# Mutating a nanobody against a bacterial four-helix bundle protein

Target, a bacterial four-helix bundle protein: MDFTKTKGFKDLIVWQKGYQLVLEIYKVTKSFPQEESYGLSQQMRRSAVSIPSNIAEGYGRRGNKEYRQFLSIAYGPRCELETQYYLSIDLGFSKSNEVLRSLMREVRAMLYRLINPTNS

Starting binder, a nanobody (numbered sequentially along the chain): QVQLVESGGGLVQAGGSLRLSCAASGRTSGINAMGWFRQAPGKEREFVAVVFAIGGNTDYAHSVKGRFTISRDNAKNTVYLQMNSLKPEDTAVYYCAVNLGAGRISDPDYWGQGTQVTVSS

In silico complex, binder last:
């Protein structure tokens, strides 16, 4: 991919991190009990997918206000996913995963910064 | 706040290999991505490769995919570009670049000074 000539949403670091987070959630939820295929496993996957999806949707909108609104919409599923992940650990479905925890923290920090840009 | 020092450039025969290094110093704890760009004489600077700090995901320009490999040593805050099967069209100044925060891969926050790579036939 030629990022210097491509102006699509894949150029956004927050999208790349969100996409990577989805891949990690799918790996983690593969090991969940089969009973959770339509329970916590499905819920976590849906929450994870919503993050890069809303970032991409905001990128396609005209104007910075609409962009930030979709970034805000992505923030909710990111928080929901974090809660679901902690629950999965406490229920014994998964173990603490440093990569996944770091990705969730990074996505939160990036979304927050992009939603609330600093004025000089 | 971040200083980038490239090394490993030089003259190499077509078909040969070269390994570039880029050491980051200063306020490096916030580096989200490290990458390489290149600029050939008379051409625009172009993306070559990127590696992300967490998870280690990588991506490459189409022209170098399969020949170049980017990797990162987190302990040393150093990124490497292994360039194999080099061609004369790979001749360029290669720049190291980093992104500290949210933004675009195509618009890095800091750039190195560059290192010359020359591939002769």

The structures and binding effects described here, however plausible, were computed and not measured.

## 1. p.Gly101Glu

The mutation p.Gly101Glu put an acidic side chain into CDR3, the binder's third antigen-binding loop. The starting design, the current lead by default, had no reliable placement on the target, so Gly101 had no assignable contacts.

For the binder carrying p.Gly101Glu, predicted association with the target was disfavored relative to the current lead. Its placement was also uncertain, leaving no contacts to explain the result.

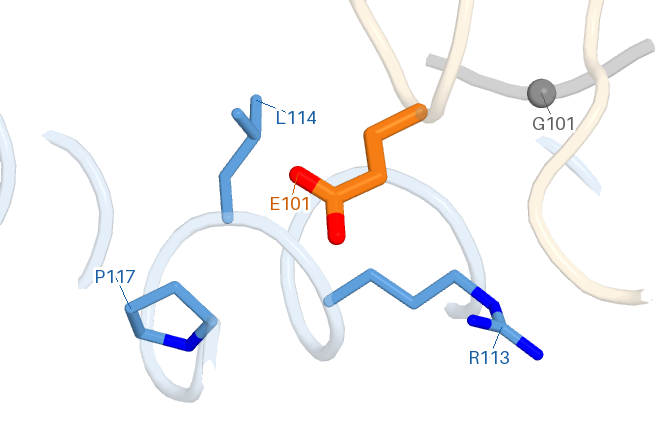
Close-up of p.Gly101Glu with target Arg113, Leu114 and Pro117, showing the old residue in gray, the new in orange and the target's in blue. These views use one predicted model apiece and draw its polar contacts as dashes; some don't hold up in repeat predictions, and the text doesn't count them.

## 2. p.Ala102Gly

Next door in CDR3, p.Ala102Gly removed the methyl group of Ala102, whose partners were likewise unknown.

The complex between the target and this variant was predicted to be less tight than the current lead's. No dependable pose emerged. Glycine makes a loop more flexible, which may have been a cost here.

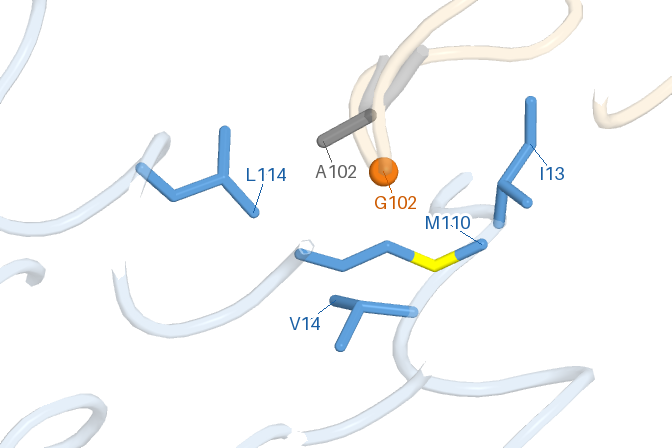
Close-up of p.Ala102Gly with target Ile13, Val14, Met110 and Leu114.

## 3. p.Gly101Asp

The mutation p.Gly101Asp introduced the shorter of the two acids at Gly101, still without known contacts.

What it produced was weaker predicted binding than the current lead's, with the pose again unresolved. Since both acids had fared worse, the position may have disliked negative charge or needed glycine's backbone freedom.

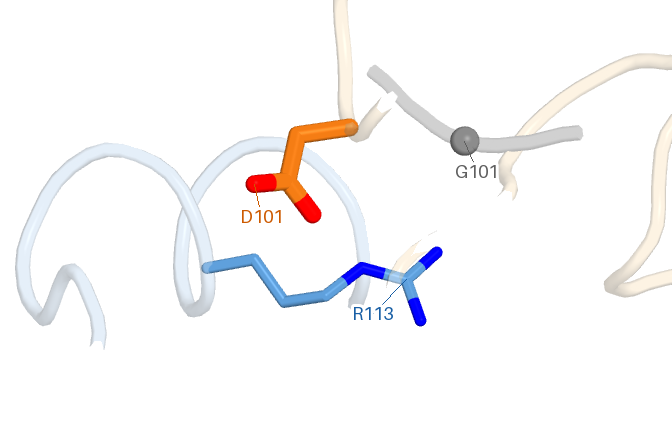
Close-up of p.Gly101Asp with target Arg113.

## 4. p.Asn99Asp

In CDR3, p.Asn99Asp exchanged a neutral amide for a carboxylate of similar shape. Asn99 had no established partner.

As far as predicted binding went, the mutation was detrimental relative to the current lead. The variant could not be placed reliably, so the cause was unclear, but preserving shape was evidently not enough.

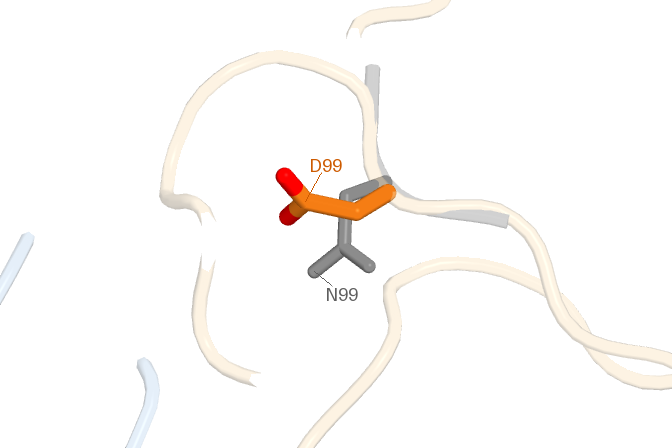
Close-up of p.Asn99Asp, with the old binder laid onto the new pose and no target residue near enough to draw.

## 5. p.Asn99Leu

The mutation p.Asn99Leu made the same unplaced residue hydrophobic at roughly the same size.

With it, the binder was expected to bind less avidly than the current lead, and its pose remained uncertain. Aspartate and leucine both lack asparagine's side-chain hydrogen-bond donor, which might have helped to shape the loop.

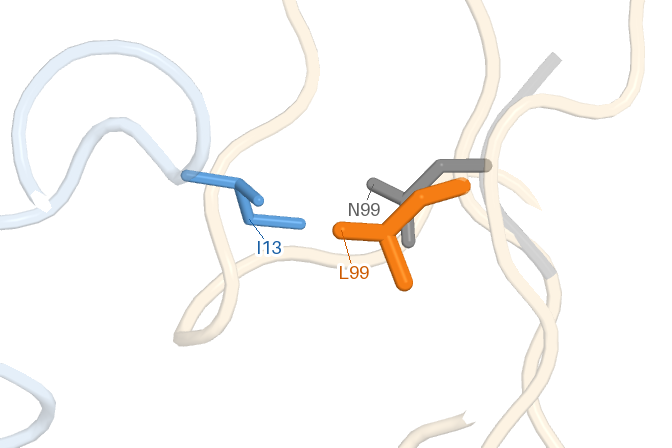
Close-up of p.Asn99Leu with target Ile13, the old binder laid onto the new pose.

## 6. p.Ile105Tyr

Further along CDR3, p.Ile105Tyr replaced a branched aliphatic side chain with a larger aromatic one. The contacts of Ile105 were undetermined.

As modeled, the mutation appeared to impair binding relative to the current lead. There was no trustworthy pose to explain why, and the starting design remained the lead.

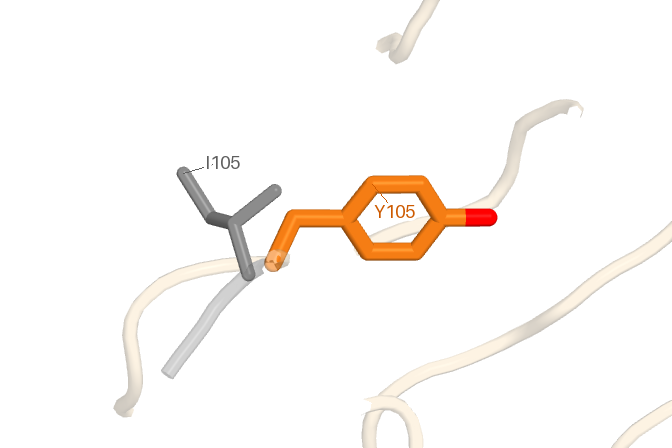
Close-up of p.Ile105Tyr, with the old binder laid onto the new pose and no target residue near enough to draw.

## 7. p.Ala53Ser/p.Asp59Met

In CDR2, p.Ala53Ser/p.Asp59Met added a hydroxyl at one position and traded an acid for a flexible hydrophobic chain at another. Neither original residue had assignable contacts.

For the binder carrying this pair, predicted association was favored over the current lead, and both mutations were carried forward. A credible pose now appeared: Ser53 grazed the target's Lys17 and Glu106, while Met59 packed against its Phe3 and Gln16. Methionine suits an aromatic neighbor, and a hydroxyl suits charged ones, but neither mutation was tested alone, so the credit could not be divided.

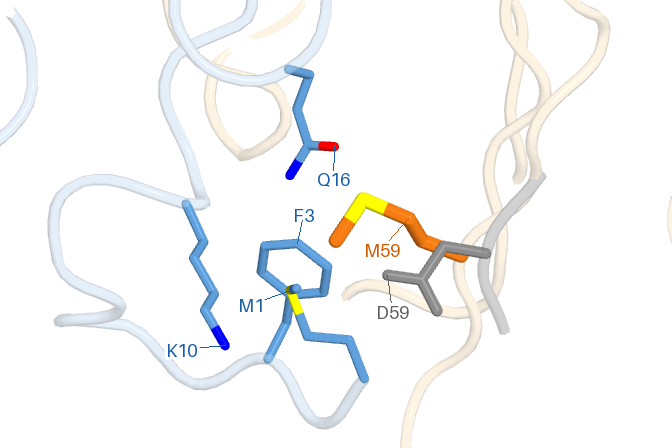
Close-up of p.Asp59Met with target Met1, Phe3, Lys10 and Gln16.

## 8. p.Gly101Asp

The mutation p.Gly101Asp was next made in the new lead, where CDR3's Gly101 lightly brushed the target's Ile13, Met110 and Arg113.

The resulting complex was predicted to be less tight than the current lead's, and the pose became unreliable. The nearby arginine might have seemed a natural partner, but an acid may have fitted poorly beside the two hydrophobic residues or distorted the loop.

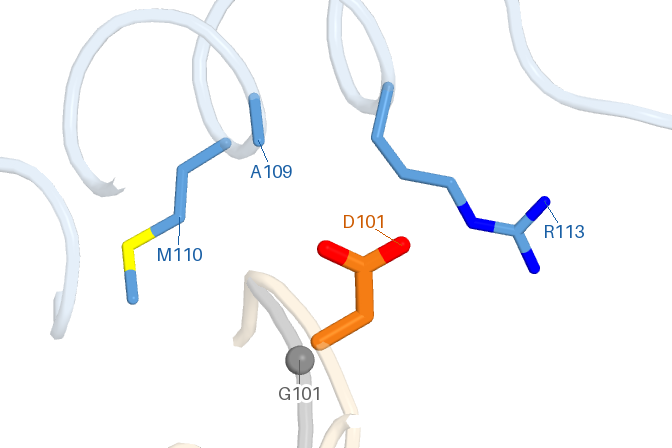
Close-up of p.Gly101Asp with target Ala109, Met110 and Arg113.

## 9. p.Phe52Met/p.Ile105Met

The pair p.Phe52Met/p.Ile105Met put methionine into both CDR2 and CDR3. Phe52 had rested against the target's Gln16. Ile105 had packed on the target's Phe3 and Asp11 and hydrogen-bonded through its backbone to Asp11, including a main-chain-to-main-chain bond.

What the pair produced was far weaker predicted binding than the current lead's, with no dependable pose. Methionine retains hydrophobicity but lacks the defined shape of a ring or a branched chain. That may have loosened the fit, although either mutation could have been responsible.

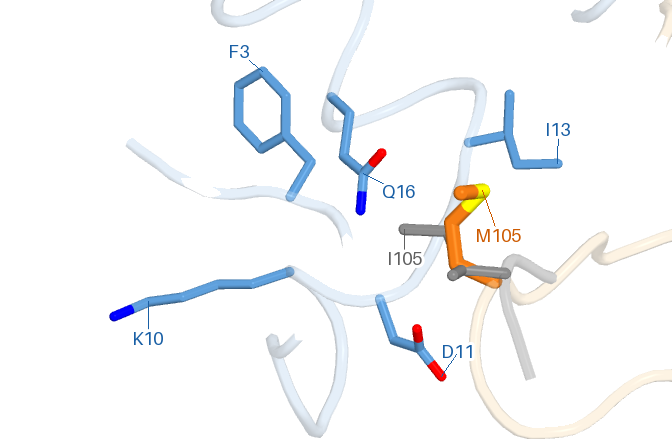
Close-up of p.Ile105Met with target Phe3, Lys10, Asp11, Ile13 and Gln16.

## 10. p.Ile54Val/p.Arg104Lys

Two conservative mutations came together in p.Ile54Val/p.Arg104Lys. Ile54 in CDR2 had packed on the target's helical residues Ser102, Leu103 and Glu106. Arg104 in CDR3 had lain against the target's Asp11 and Leu12, forming a salt bridge with Asp11.

For predicted binding, the pair was strongly detrimental relative to the current lead, and the binder lost its defined placement. Valine may have been too short to reach the helix, or lysine may have sat differently beside Asp11. This variant could not separate the two.

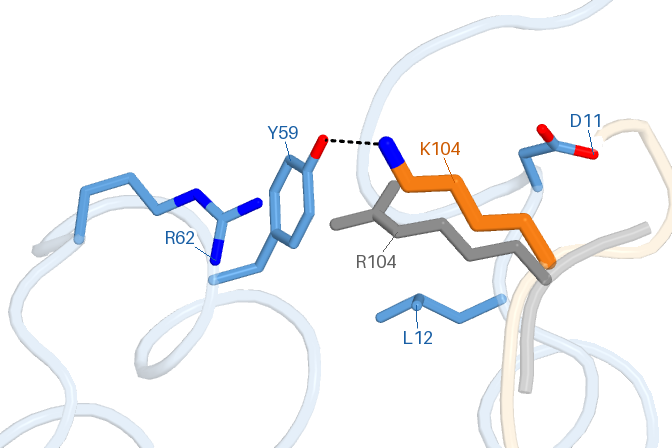
Close-up of p.Arg104Lys with target Asp11, Leu12, Tyr59 and Arg62.

## 11. p.Ala102Gly

The mutation p.Ala102Gly was made again, now with CDR3's Ala102 seen to nestle against the target's Met110 and Leu114.

With it, the binder was expected to bind much less avidly than the current lead, and no reliable pose survived. Glycine had now fared worse in two backgrounds. The methyl group probably filled a small hydrophobic space while also restraining the loop.

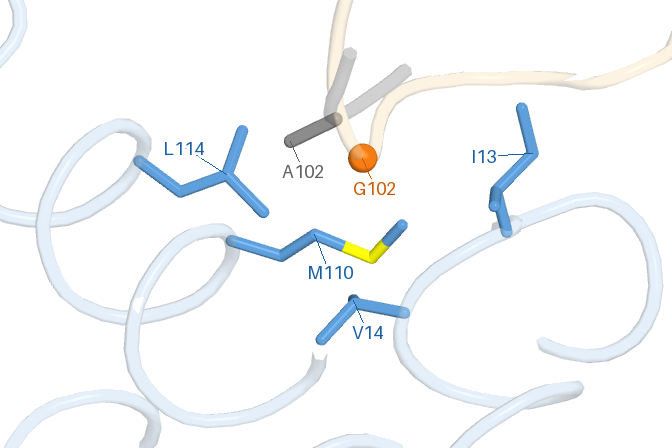
Close-up of p.Ala102Gly with target Ile13, Val14, Met110 and Leu114.

## 12. p.Leu100Arg

In CDR3, p.Leu100Arg replaced a hydrophobic residue with a positively charged one. Leu100 had made no persistent contact with the target.

As modeled, the mutation appeared to enhance binding, and the variant displaced the current lead. Arg100 had no persistent contact either, so contacts did not explain the gain. An indirect effect on loop shape or overall charge was possible.

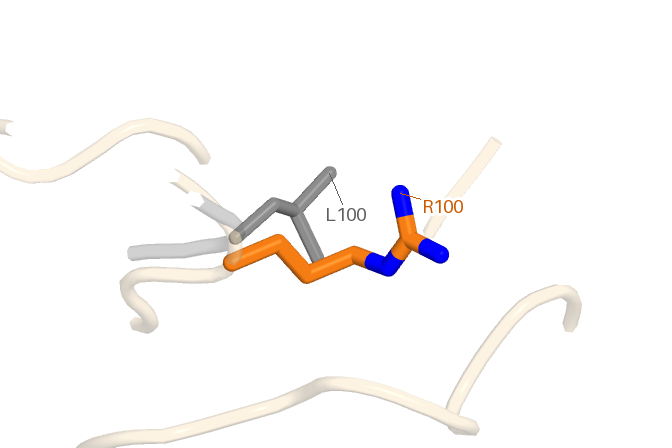
Close-up of p.Leu100Arg, with no target residue near enough to draw.

## 13. p.Arg104Thr

The mutation p.Arg104Thr placed a short, neutral side chain in CDR3, where Arg104 had packed on the target's Asp11 and Leu12 and formed a salt bridge with Asp11.

For the binder carrying it, predicted association was favored over the current lead, and Thr104 was kept. It still packed on Asp11, without the salt bridge or the Leu12 contact, while the binder's Phe52 gained packing on the target's Lys17. The salt bridge was therefore dispensable in the model. Exposed ion pairs often contribute little, and compact threonine may have let the loops settle better.

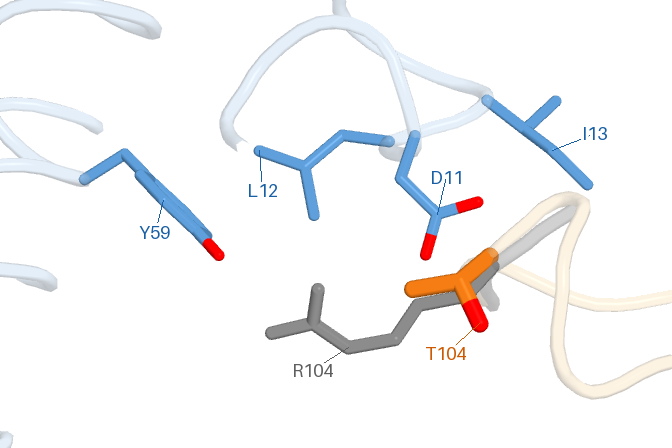
Close-up of p.Arg104Thr with target Asp11, Leu12, Ile13 and Tyr59.

## 14. p.Gly101Asp

The mutation p.Gly101Asp was tried in a lead now carrying Arg100 and Thr104. Gly101 still only skimmed the target's Ile13, Met110 and Arg113.

This complex was predicted to be far less tight than the current lead's. Yet Asp101 packed on Arg113 and formed a salt bridge with it, so the new contacts did not account for the loss. Across all the variants at this position, the likeliest reading was that an acid cost more, in loop strain or shed water, than it could repay.

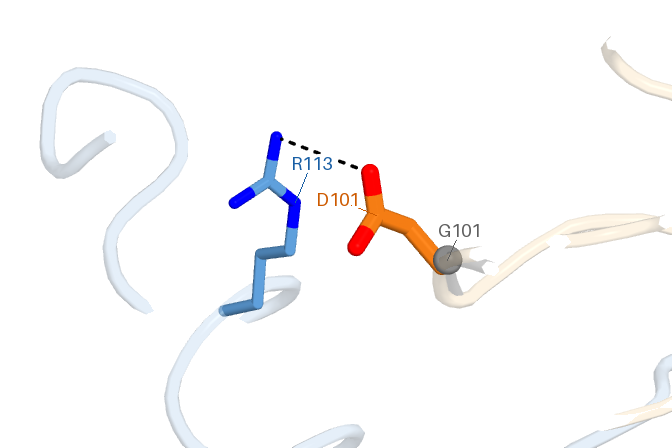
Close-up of p.Gly101Asp with target Arg113.

## 15. p.Gly55Val

In CDR2, p.Gly55Val added a branched hydrophobic side chain where Gly55 had only just reached the target's Val99.

What it produced was tighter predicted binding, and the variant became the current lead. Val55 packed against the target's Gln20 and Leu103, and the binder's Ser53 gained a backbone hydrogen bond with the target's Lys17. Valine probably filled an empty space between two helices and steadied the loop.

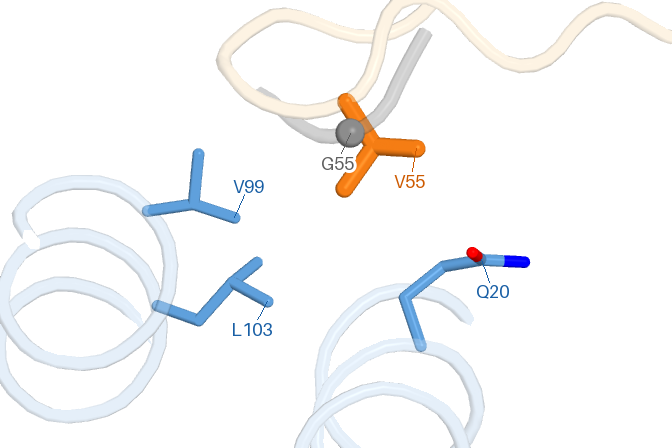
Close-up of p.Gly55Val with target Gln20, Val99 and Leu103.

## 16. p.Val55Ile/p.Ser106Asp

The pair p.Val55Ile/p.Ser106Asp lengthened CDR2's Val55, which had packed on the target's Gln20 and Leu103. It also put an acid at CDR3's Ser106, which had hydrogen-bonded to the target's Asp11 through both backbone and side chain.

As far as predicted binding went, the pair was strongly detrimental relative to the current lead. Ile55 kept valine's contacts and also reached the target's Glu24. Asp106 formed a salt bridge with the target's Lys5, but lost serine's hydrogen bonds and sat close to the like-charged Asp11.

Elsewhere, the binder's Asn57 gained a hydrogen bond to target Gln16. However, its Phe52 lost contact with target Lys17, and its Ile105 lost both packing on Gln16 and a backbone hydrogen bond to Asp11. Repulsion from Asp11 was a plausible cause, though crowding by Ile55 could not be excluded.

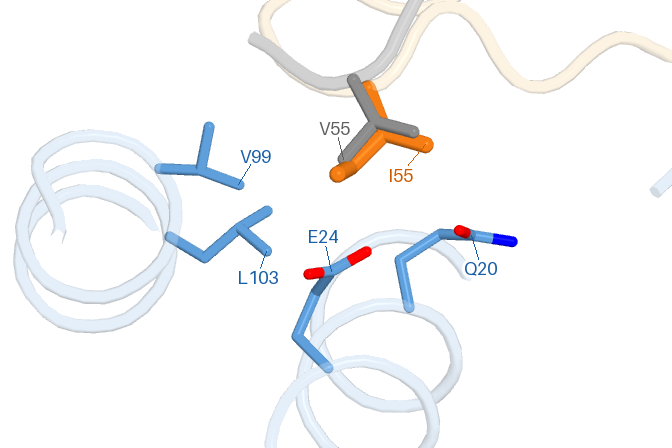
Close-up of p.Val55Ile with target Gln20, Glu24, Val99 and Leu103.

## 17. p.Asn99Val

The mutation p.Asn99Val put a branched hydrophobic residue into CDR3, where Asn99 had packed against the target's Ile13.

With it, the binder was expected to bind less avidly than the current lead. Val99 still touched Ile13, but the binder's Asn32, in CDR1, lost its packing on target Met110, and its Phe52 lost that on target Lys17. Together with the aspartate and leucine results, this suggested that asparagine's neutral amide helped to organize the loops.

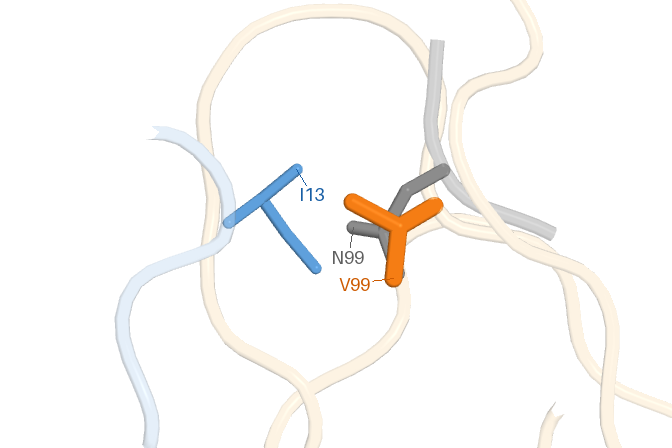
Close-up of p.Asn99Val with target Ile13.

## What the predictions favored against this target

The best design was variant 15, carrying p.Ala53Ser/p.Gly55Val/p.Asp59Met/p.Leu100Arg/p.Arg104Thr. It had a confidently modeled interface and far better predicted binding than the start.

Its sequence: QVQLVESGGGLVQAGGSLRLSCAASGRTSGINAMGWFRQAPGKEREFVAVVFSIVGNTMYAHSVKGRFTISRDNAKNTVYLQMNSLKPEDTAVYYCAVNRGAGTISDPDYWGQGTQVTVSS

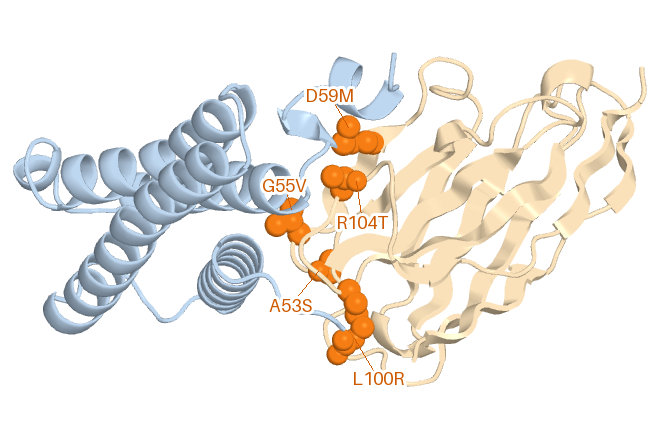
The whole final complex, with the target in pale blue, the binder in pale orange and side chains that differ from the start as orange spheres.

The modeled site was almost entirely helical. In CDR2, the predictions favored well-shaped hydrophobic side chains: Phe52 against target Ile13, Gln16 and Lys17; Ile54 against target Val99, Ser102, Leu103 and Glu106; and Val55 against target Gln20 and Leu103. Among them, the small polar Ser53 hydrogen-bonded to target Lys17 and Glu106, while Asn57 rested on target Gln20. Met59 and Arg100 were retained but were not among the final contacts.

In CDR3, the predictions favored small or neutral residues at the interface. Asn99 packed on target Ile13, and Gly103 paired with that residue's backbone. Gly101 was preferred to either acid. Ala102 supplied a methyl group against target Met110, Arg113 and Leu114, with CDR1's Asn32 also touching Met110. The target's Asp11 was held without a salt bridge, through packing by Thr104 and Ile105 and hydrogen bonds from Ile105 and Ser106.

The predictions disfavored acids at binder position 101, glycine at 102 and every tested replacement of Asn99. They also cautioned against an acid beside target Asp11 and against reshaping Phe52, Ile54, Val55 or Ile105, though that evidence came mostly from paired mutations. Overall, they favored snug packing and neutral hydrogen-bonding groups over added salt bridges.